# Mutating a nanobody against a phage tail completion protein

The target was the tail completion protein of an uncultured Caudovirales phage, possibly a single domain of it.

Target sequence: MSGIATIHADLRAAFRTKLSATAGLPTLIAWEGRVFSPGIGVPFMREAFRPIYSEPRAVGKGGTIQHRMTGNINLFYPASKGTADIETAAGLLLSAFAPGTSLVYSGSSGVVLKAERAPLMQEPDFIGCPITITIQAYTAN

Starting nanobody, numbered sequentially along its chain: QVQLQESGGGLVQAGGSLRLSCAASGSVSSTNPMGWYRQAPGKQREFVAISLVDKSIYAGSVKGRFTISRDNAKNTVYLQMNSLEPEDTAVYYCNVNRGDTDYWGQGTQVTVSA

Computed backbone of the complex, before any changes:
Amino acid sequence: MSGIATIHADLRAAFRTKLSATAGLPTLIAWEGRVFSPGIGVPFMREAFRPIYSEPRAVGKGGTIQHRMTGNINLFYPASKGTADIETAAGLLLSAFAPGTSLVYSGSSGVVLKAERAPLMQEPDFIGCPITITIQAYTAN
Amino acid sequence: QVQLQESGGGLVQAGGSLRLSCAASGSVSSTNPMGWYRQAPGKQREFVAISLVDKSIYAGSVKGRFTISRDNAKNTVYLQMNSLEPEDTAVYYCNVNRGDTDYWGQGTQVTVSA
Repeated sequence: MSGIATIHADLRAAFRTKLSATAGLPTLIAWEGRVFSPGIGVPFMREAFRPIYSEPRAVGKGGTIQHRMTGNINLFYPASKGTADIETAAGLLLSAFAPGTSLVYSGSSGVVLKAERAPLMQEPDFIGCPITITIQAYTAN
Repeated sequence: QVQLQESGGGLVQAGGSLRLSCAASGSVSSTNPMGWYRQAPGKQREFVAISLVDKSIYAGSVKGRFTISRDNAKNTVYLQMNSLEPEDTAVYYCNVNRGDTDYWGQGTQVTVSA
């Protein structure tokens, strides 16, 4: 079942499913909307999903709605272990969500338009790396 | 850029079938949605069908009768129209979405006689 009523929830689910299924990433995930306590010195990811816009993409009546949204992942690795592990994890995410990747859940679908990483961020206990996945989808009505 | 060429329109009796084709040239990939719209005389252009990466979406009025398909190697989208009704009479336009830009063909006339 797909449509404007379900598209954001379904694509968040598709995004989370693919994130969880990608090998070589931290298994500890701070999911948006859940309580999370990081372990001392344990790598983790923080997940968020952001609707950006939903706009008609047609002249006239009954066209489709174009939806643009982002899946956001912040990688966090211990500050004391250098940069190799976080750089590897960032690369795995960019590959798993390469442009053209299909995201599908419960009859809803979207495609990754781009995957971007920001420069590493130094925190007292962690090195961080923000990743932004831009997703496009269409629904009827 | 992108250029679109529709073909396959014509005159058909009610209950008949037609197959429309639209070949895209230029910078188009399999992830760019391609679809069909139609406009009857005196009416607004309306959505018919769109082919996405792994699914298709149809207007309620054509669902079950029309099937959109795509040959990504040829960047060509097709619309198989079965069980045609006089209300399906319109100019049918091909569309490709590339980022924030929509590209349109010149249209092909479909006329369904009673």

All structures and binding effects described here were predicted by computation, and none was measured.

## D54I

The D54I mutant was predicted to bind the target far better than the starting nanobody. In the binder's CDR2, Asp54 had made a hydrogen bond to target Ser109. Isoleucine instead lay against target Val104, Gly107, Ser108 and Ser109, so this patch probably rewarded nonpolar coverage more than a single polar bond. In the framework, binder Tyr37 shifted from target Ala58 to Val59 and Gly60, and binder Arg45 gained a hydrogen bond to the Val59 backbone. This mutant became the parent sequence.

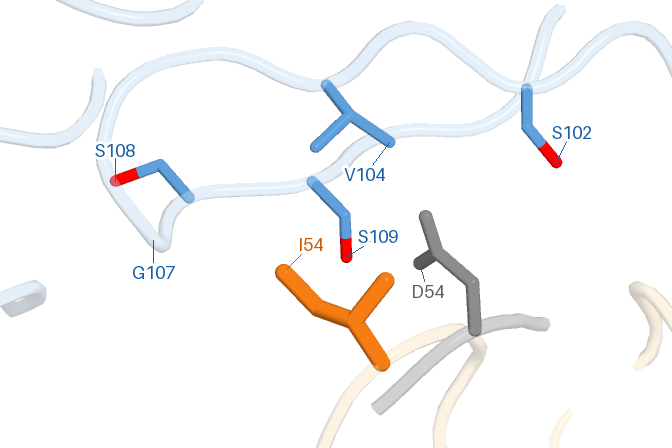
D54I is shown near target Val104, Gly107, Ser108 and Ser109, with the old side chain in gray, the new one in orange and target residues in blue. In every panel, a dashed line is a polar contact in that particular model; some don't hold up in repeat predictions, and the text doesn't count them.

## V53L+K55I

For V53L+K55I, the prediction was much weaker binding. Both CDR2 residues had only grazed the target, Val53 near its Ser102, Ser109 and Val111, and Lys55 near its Ser2 and Gly107. The mutant could not be placed reliably on the target. Such light contacts did not explain the loss, and neither mutation could be blamed individually.

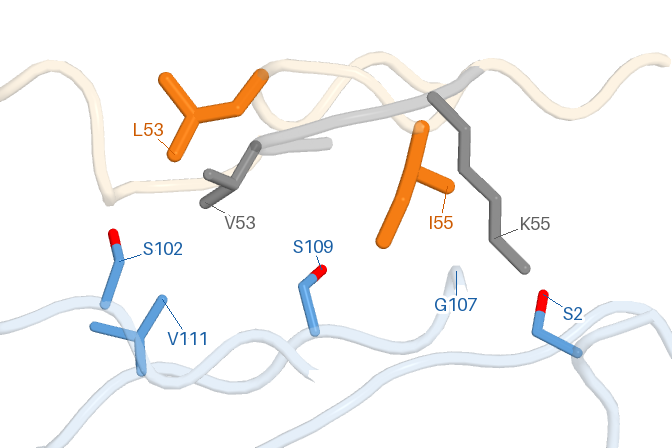
V53L+K55I is laid onto the parent's pose near target Ser2, Ser102, Gly107, Ser109 and Val111.

## I54Y+I57V

With I54Y+I57V in the binder, predicted affinity fell sharply. Binder Ile54 had covered the patch around target Val104, while binder Ile57 had rested on target Thr64, Thr139 and Ala140. No dependable model of the complex emerged. Tyrosine may have been too bulky for the first site, or valine too short for the second, but the pair did not separate these possibilities.

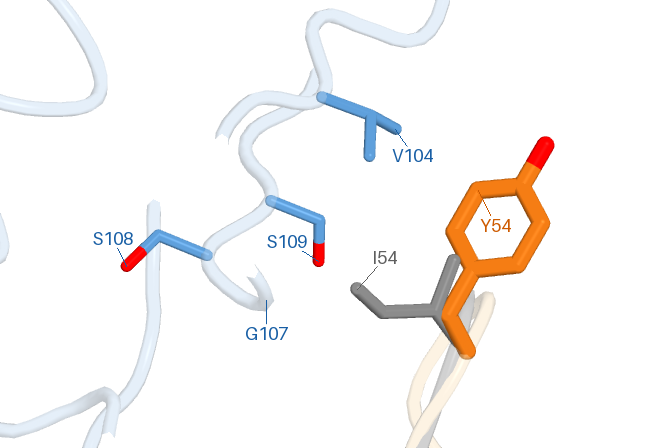
I54Y, from the double mutant, is laid onto the parent's pose beside target Val104, Gly107, Ser108 and Ser109.

## D102V

Computed binding was far down for D102V. Asp102, in the binder's CDR3, had formed a salt bridge with target Arg57 and touched target Val59. Valine could in principle suit the nonpolar neighbor, but it had no charge to offer the arginine. The mutant's placement was uncertain, and the missing charge was a plausible cause.

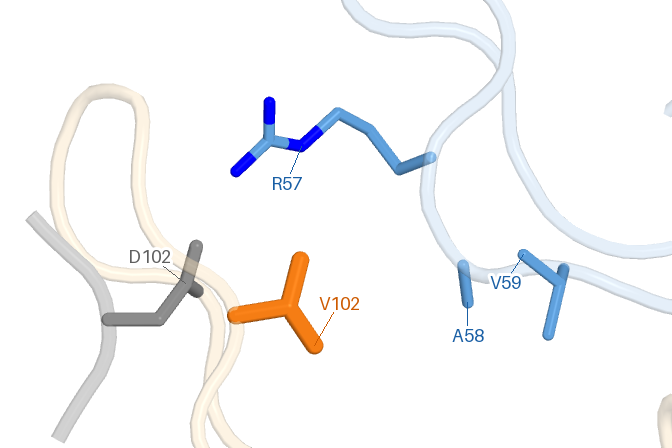
D102V is shown beside target Arg57, Ala58 and Val59.

## P33Y

The modelled interaction of the P33Y mutant gained strength over that of the parent sequence. Pro33, in the binder's CDR1, had touched only target Tyr138. Tyrosine kept that contact, extended over target Gln136 and hydrogen-bonded to its backbone. The backbone of binder Gly99 also gained a hydrogen bond to Gln136. A long ring with a polar tip appeared to suit this strand, supplying both surface coverage and an anchor. P33Y joined D54I in the parent sequence.

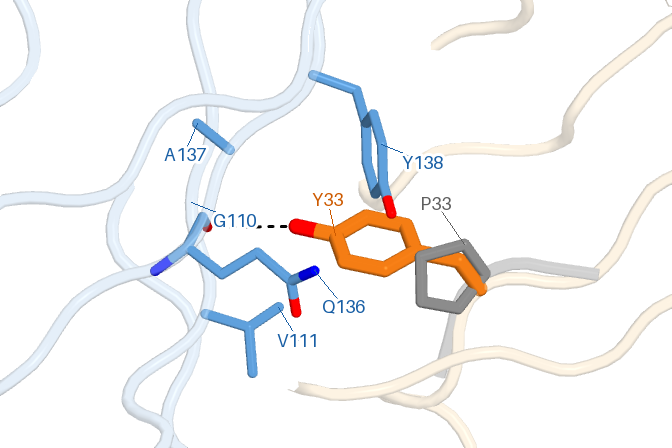
P33Y is shown with target Val111, Gln136, Ala137 and Tyr138.

## Y33K

The Y33K mutant was expected to bind far worse than the parent sequence. It gave up the ring that had lain on target Gln136 and Tyr138, along with the hydroxyl suited to bonding with the Gln136 backbone, and no credible binding arrangement was found. Lysine can donate hydrogen bonds, but a flexible, charged chain was probably a poor substitute for a rigid aromatic one.

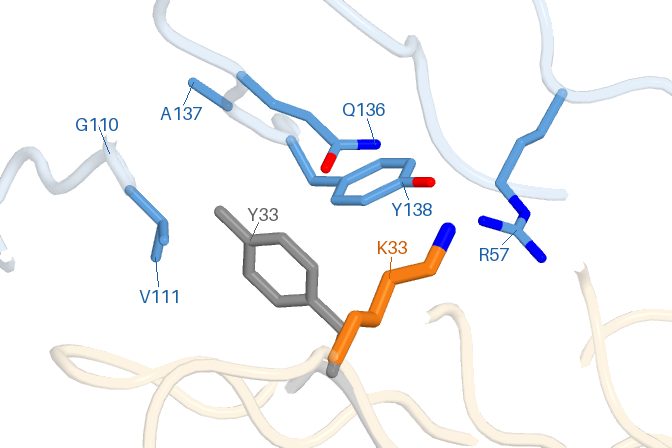
Y33K is laid onto the parent's pose near target Arg57, Val111, Gln136 and Tyr138.

## I50L

For I50L, the prediction was essentially no change in binding. Leucine at this CDR2 position rested on target Tyr138 just as isoleucine had, and binder Val53 picked up a contact with target Ser102. The site seemed indifferent to branching in a nonpolar side chain of this size. The parent sequence kept Ile50.

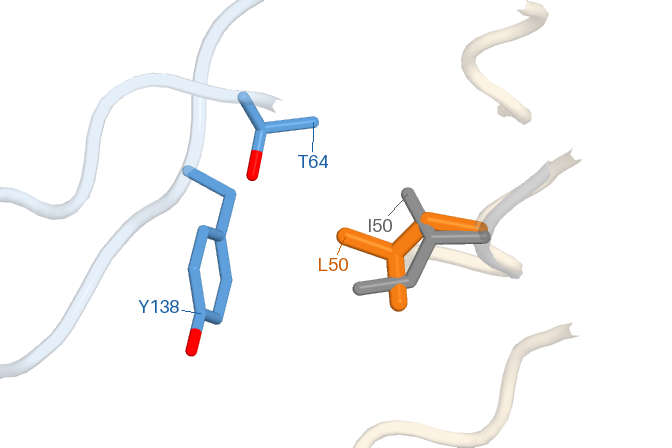
I50L is shown beside target Thr64 and Tyr138.

## N97L

When N97L entered the binder, predicted affinity dropped steeply. Asn97, in CDR3, had hydrogen-bonded to target Gln136 and Tyr138 and touched target Arg57. Leucine, similar in size but without the amide, retained only a nonpolar contact with Tyr138. Binder Tyr33 also lost its hold on Gln136, hydrogen bond included, which suggested that the asparagine supported a polar network beyond its own bonds.

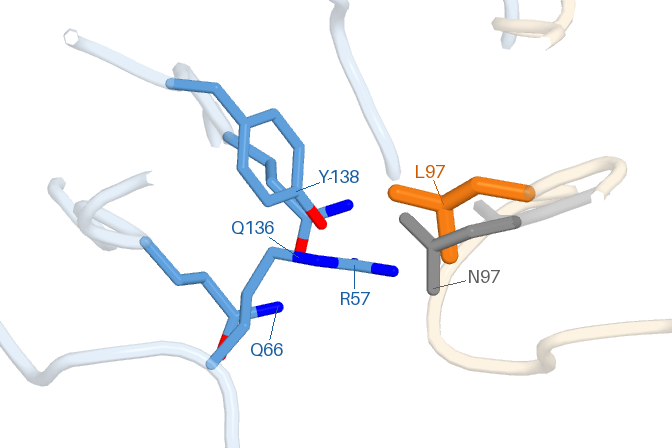
N97L is shown among target Arg57, Gln66, Gln136 and Tyr138.

## D100E

Computed binding was down for D100E. Glutamate preserved the salt bridge from this CDR3 position to target Arg68 and added a hydrogen bond to target Tyr53, but binder Asn95 lost its hydrogen bond to target Arg57. The extra methylene may have disturbed the local fit, although the contacts alone did not clearly account for the decline. Asp100 was retained.

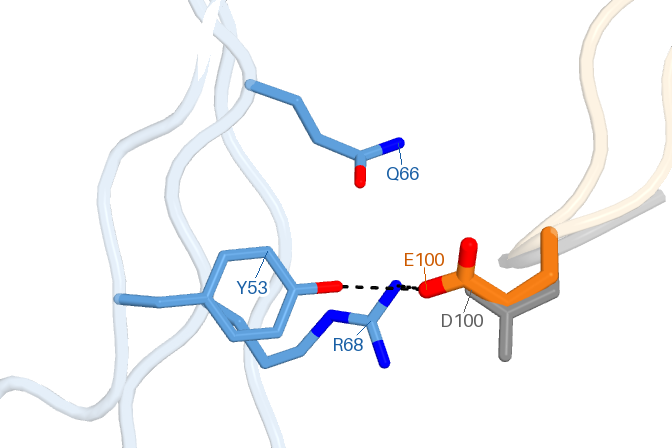
D100E is shown with target Tyr53, Gln66 and Arg68.

## N97V+G99L

The modelled interaction of the N97V+G99L mutant was much weaker than that of the parent sequence. Binder Val97 touched target Tyr138 but lacked the asparagine's hydrogen bonds. Binder Leu99 kept the backbone bond to target Gln136 and reached target Pro99 and Leu113. Meanwhile, binder Thr31 lost contact with target Gly100 and Val111, and binder Tyr33 lost its hydrogen bond. The resemblance to N97L pointed toward the missing amide, though the effect of G99L was not isolated.

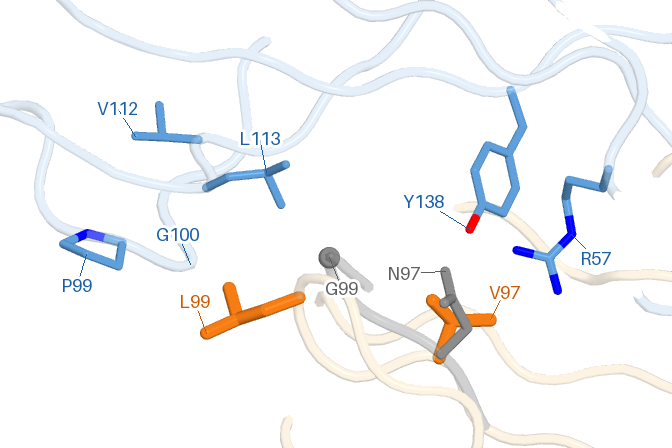
N97V+G99L is shown with the parent laid onto the mutant's pose, near target Arg57, Pro99, Leu113 and Tyr138.

## I50E

The I50E mutant was predicted to bind the target far worse. It replaced the nonpolar side chain resting on target Tyr138 with a carboxylate, and its position on the target could not be established. Since leucine had been tolerated here, the likely problem was the cost of stripping water from a charged group beside an aromatic ring.

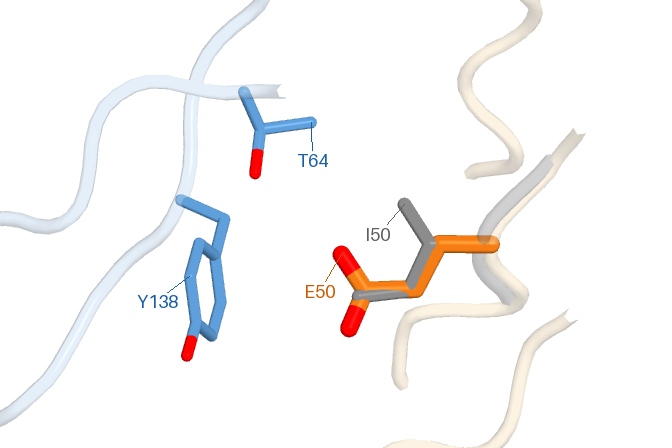
I50E is laid onto the parent's pose beside target Thr64 and Tyr138.

## I50L+K55G

For I50L+K55G, the prediction was stronger binding. Binder Leu50 kept the contact with target Tyr138. Binder Lys55 had hydrogen-bonded to target Ser2 in the parent sequence, whereas glycine made no persistent contact. Binder Ile57 came to rest on Tyr138 as binder Leu52 left it.

Because I50L alone had been neutral in the same parent, the gain probably came from K55G, alone or in combination with it. Glycine may have let CDR2 settle more comfortably, but the contacts did not establish this. Both mutations entered the parent sequence.

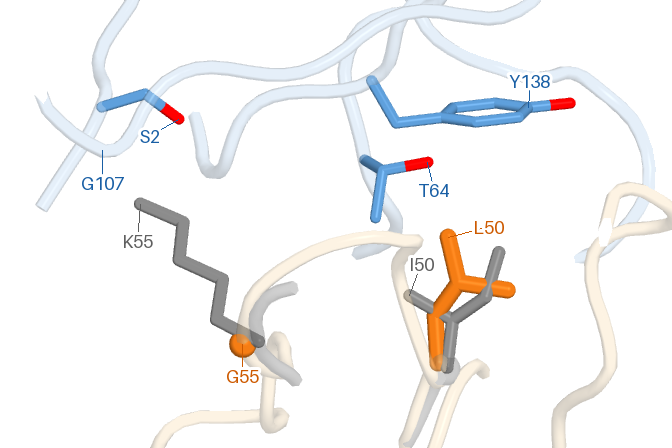
I50L+K55G is shown with target Ser2, Thr64, Gly107 and Tyr138.

## Y33P+D102E

With Y33P+D102E in the binder, predicted affinity fell sharply. Binder Tyr33 had by now spanned target Val111, Gln136 and Tyr138, and the restored proline touched only Tyr138. The hydrogen bonds to Gln136 from binder positions 33 and 99 both disappeared. Binder Glu102 kept the salt bridge with target Arg57 and touched target Val59. The earlier gain from P33Y made the reversion the likelier cause, but a cost from D102E could not be excluded.

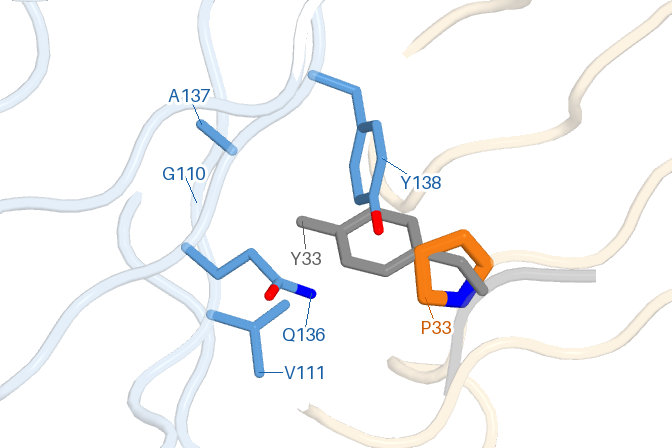
Y33P, from the double mutant, is shown with target Val111, Gln136, Ala137 and Tyr138.

## Y33H

Computed binding was down for Y33H. Histidine kept a ring against target Tyr138, but lost the contacts with target Val111 and Gln136, including tyrosine's hydrogen bond. The smaller ring apparently could not span the site, so the parent sequence kept Tyr33.

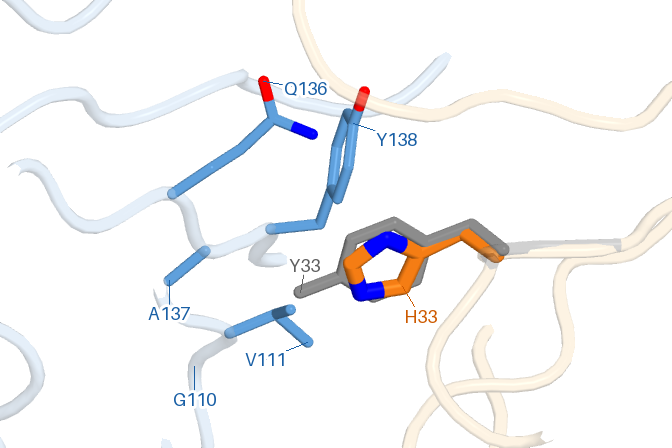
Y33H is shown with target Val111, Gln136, Ala137 and Tyr138.

## Y33M

The modelled interaction of the Y33M mutant lost a great deal of strength against the parent sequence. Methionine, like histidine, touched only target Tyr138, and this time binder Gly99 also lost its backbone bond to target Gln136. Nonpolar length without a ring or hydroxyl seemed insufficient to hold this region together.

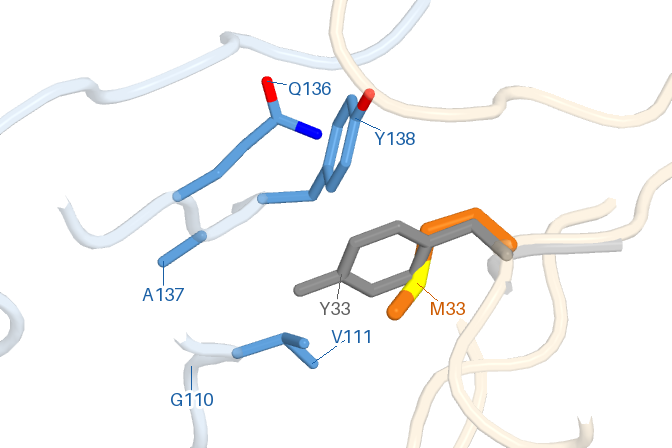
Y33M is shown with target Val111, Gln136, Ala137 and Tyr138.

## The final design

The best design carried P33Y+I50L+D54I+K55G. It was predicted to bind far better than the starting nanobody, and its interface was modelled with confidence.

Final sequence: QVQLQESGGGLVQAGGSLRLSCAASGSVSSTNYMGWYRQAPGKQREFVALSLVIGSIYAGSVKGRFTISRDNAKNTVYLQMNSLEPEDTAVYYCNVNRGDTDYWGQGTQVTVSA

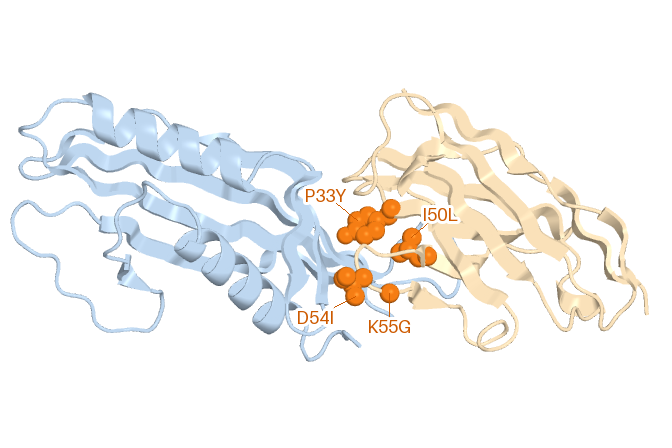
The whole final complex is shown with the target in pale blue, the binder in pale orange and the side chains that differ from the start as orange spheres.

## What this target wants from a binder

The predictions favored a mixture of nonpolar coverage and hydrogen bonding around target Gln136 and Tyr138. Binder position 33 did best with tyrosine, ahead of proline, histidine, methionine and lysine. Position 97 favored the amide of asparagine, with the Gly99 backbone adding a further bond, and both mutants with an aliphatic residue at 97 fared badly. Position 50 accepted isoleucine or leucine but not glutamate.

Elsewhere in CDR2, the predictions favored isoleucine over aspartate at binder position 54, facing target Val104 and Ser109, and glycine at 55, at least alongside Leu50. V53L+K55I and I54Y+I57V were combinations to avoid.

Target Arg68 and Arg57 paired with binder Asp100 and Asp102, respectively. Lengthening the first aspartate or replacing the second with valine weakened predicted binding. Finally, binder framework residues Tyr37, Arg45, Glu46, Phe47 and Trp104 held the target stretch from Val59 to Thr64, partly through backbone hydrogen bonds. They carried a substantial part of the modelled interface, but their side-chain preferences remained untested.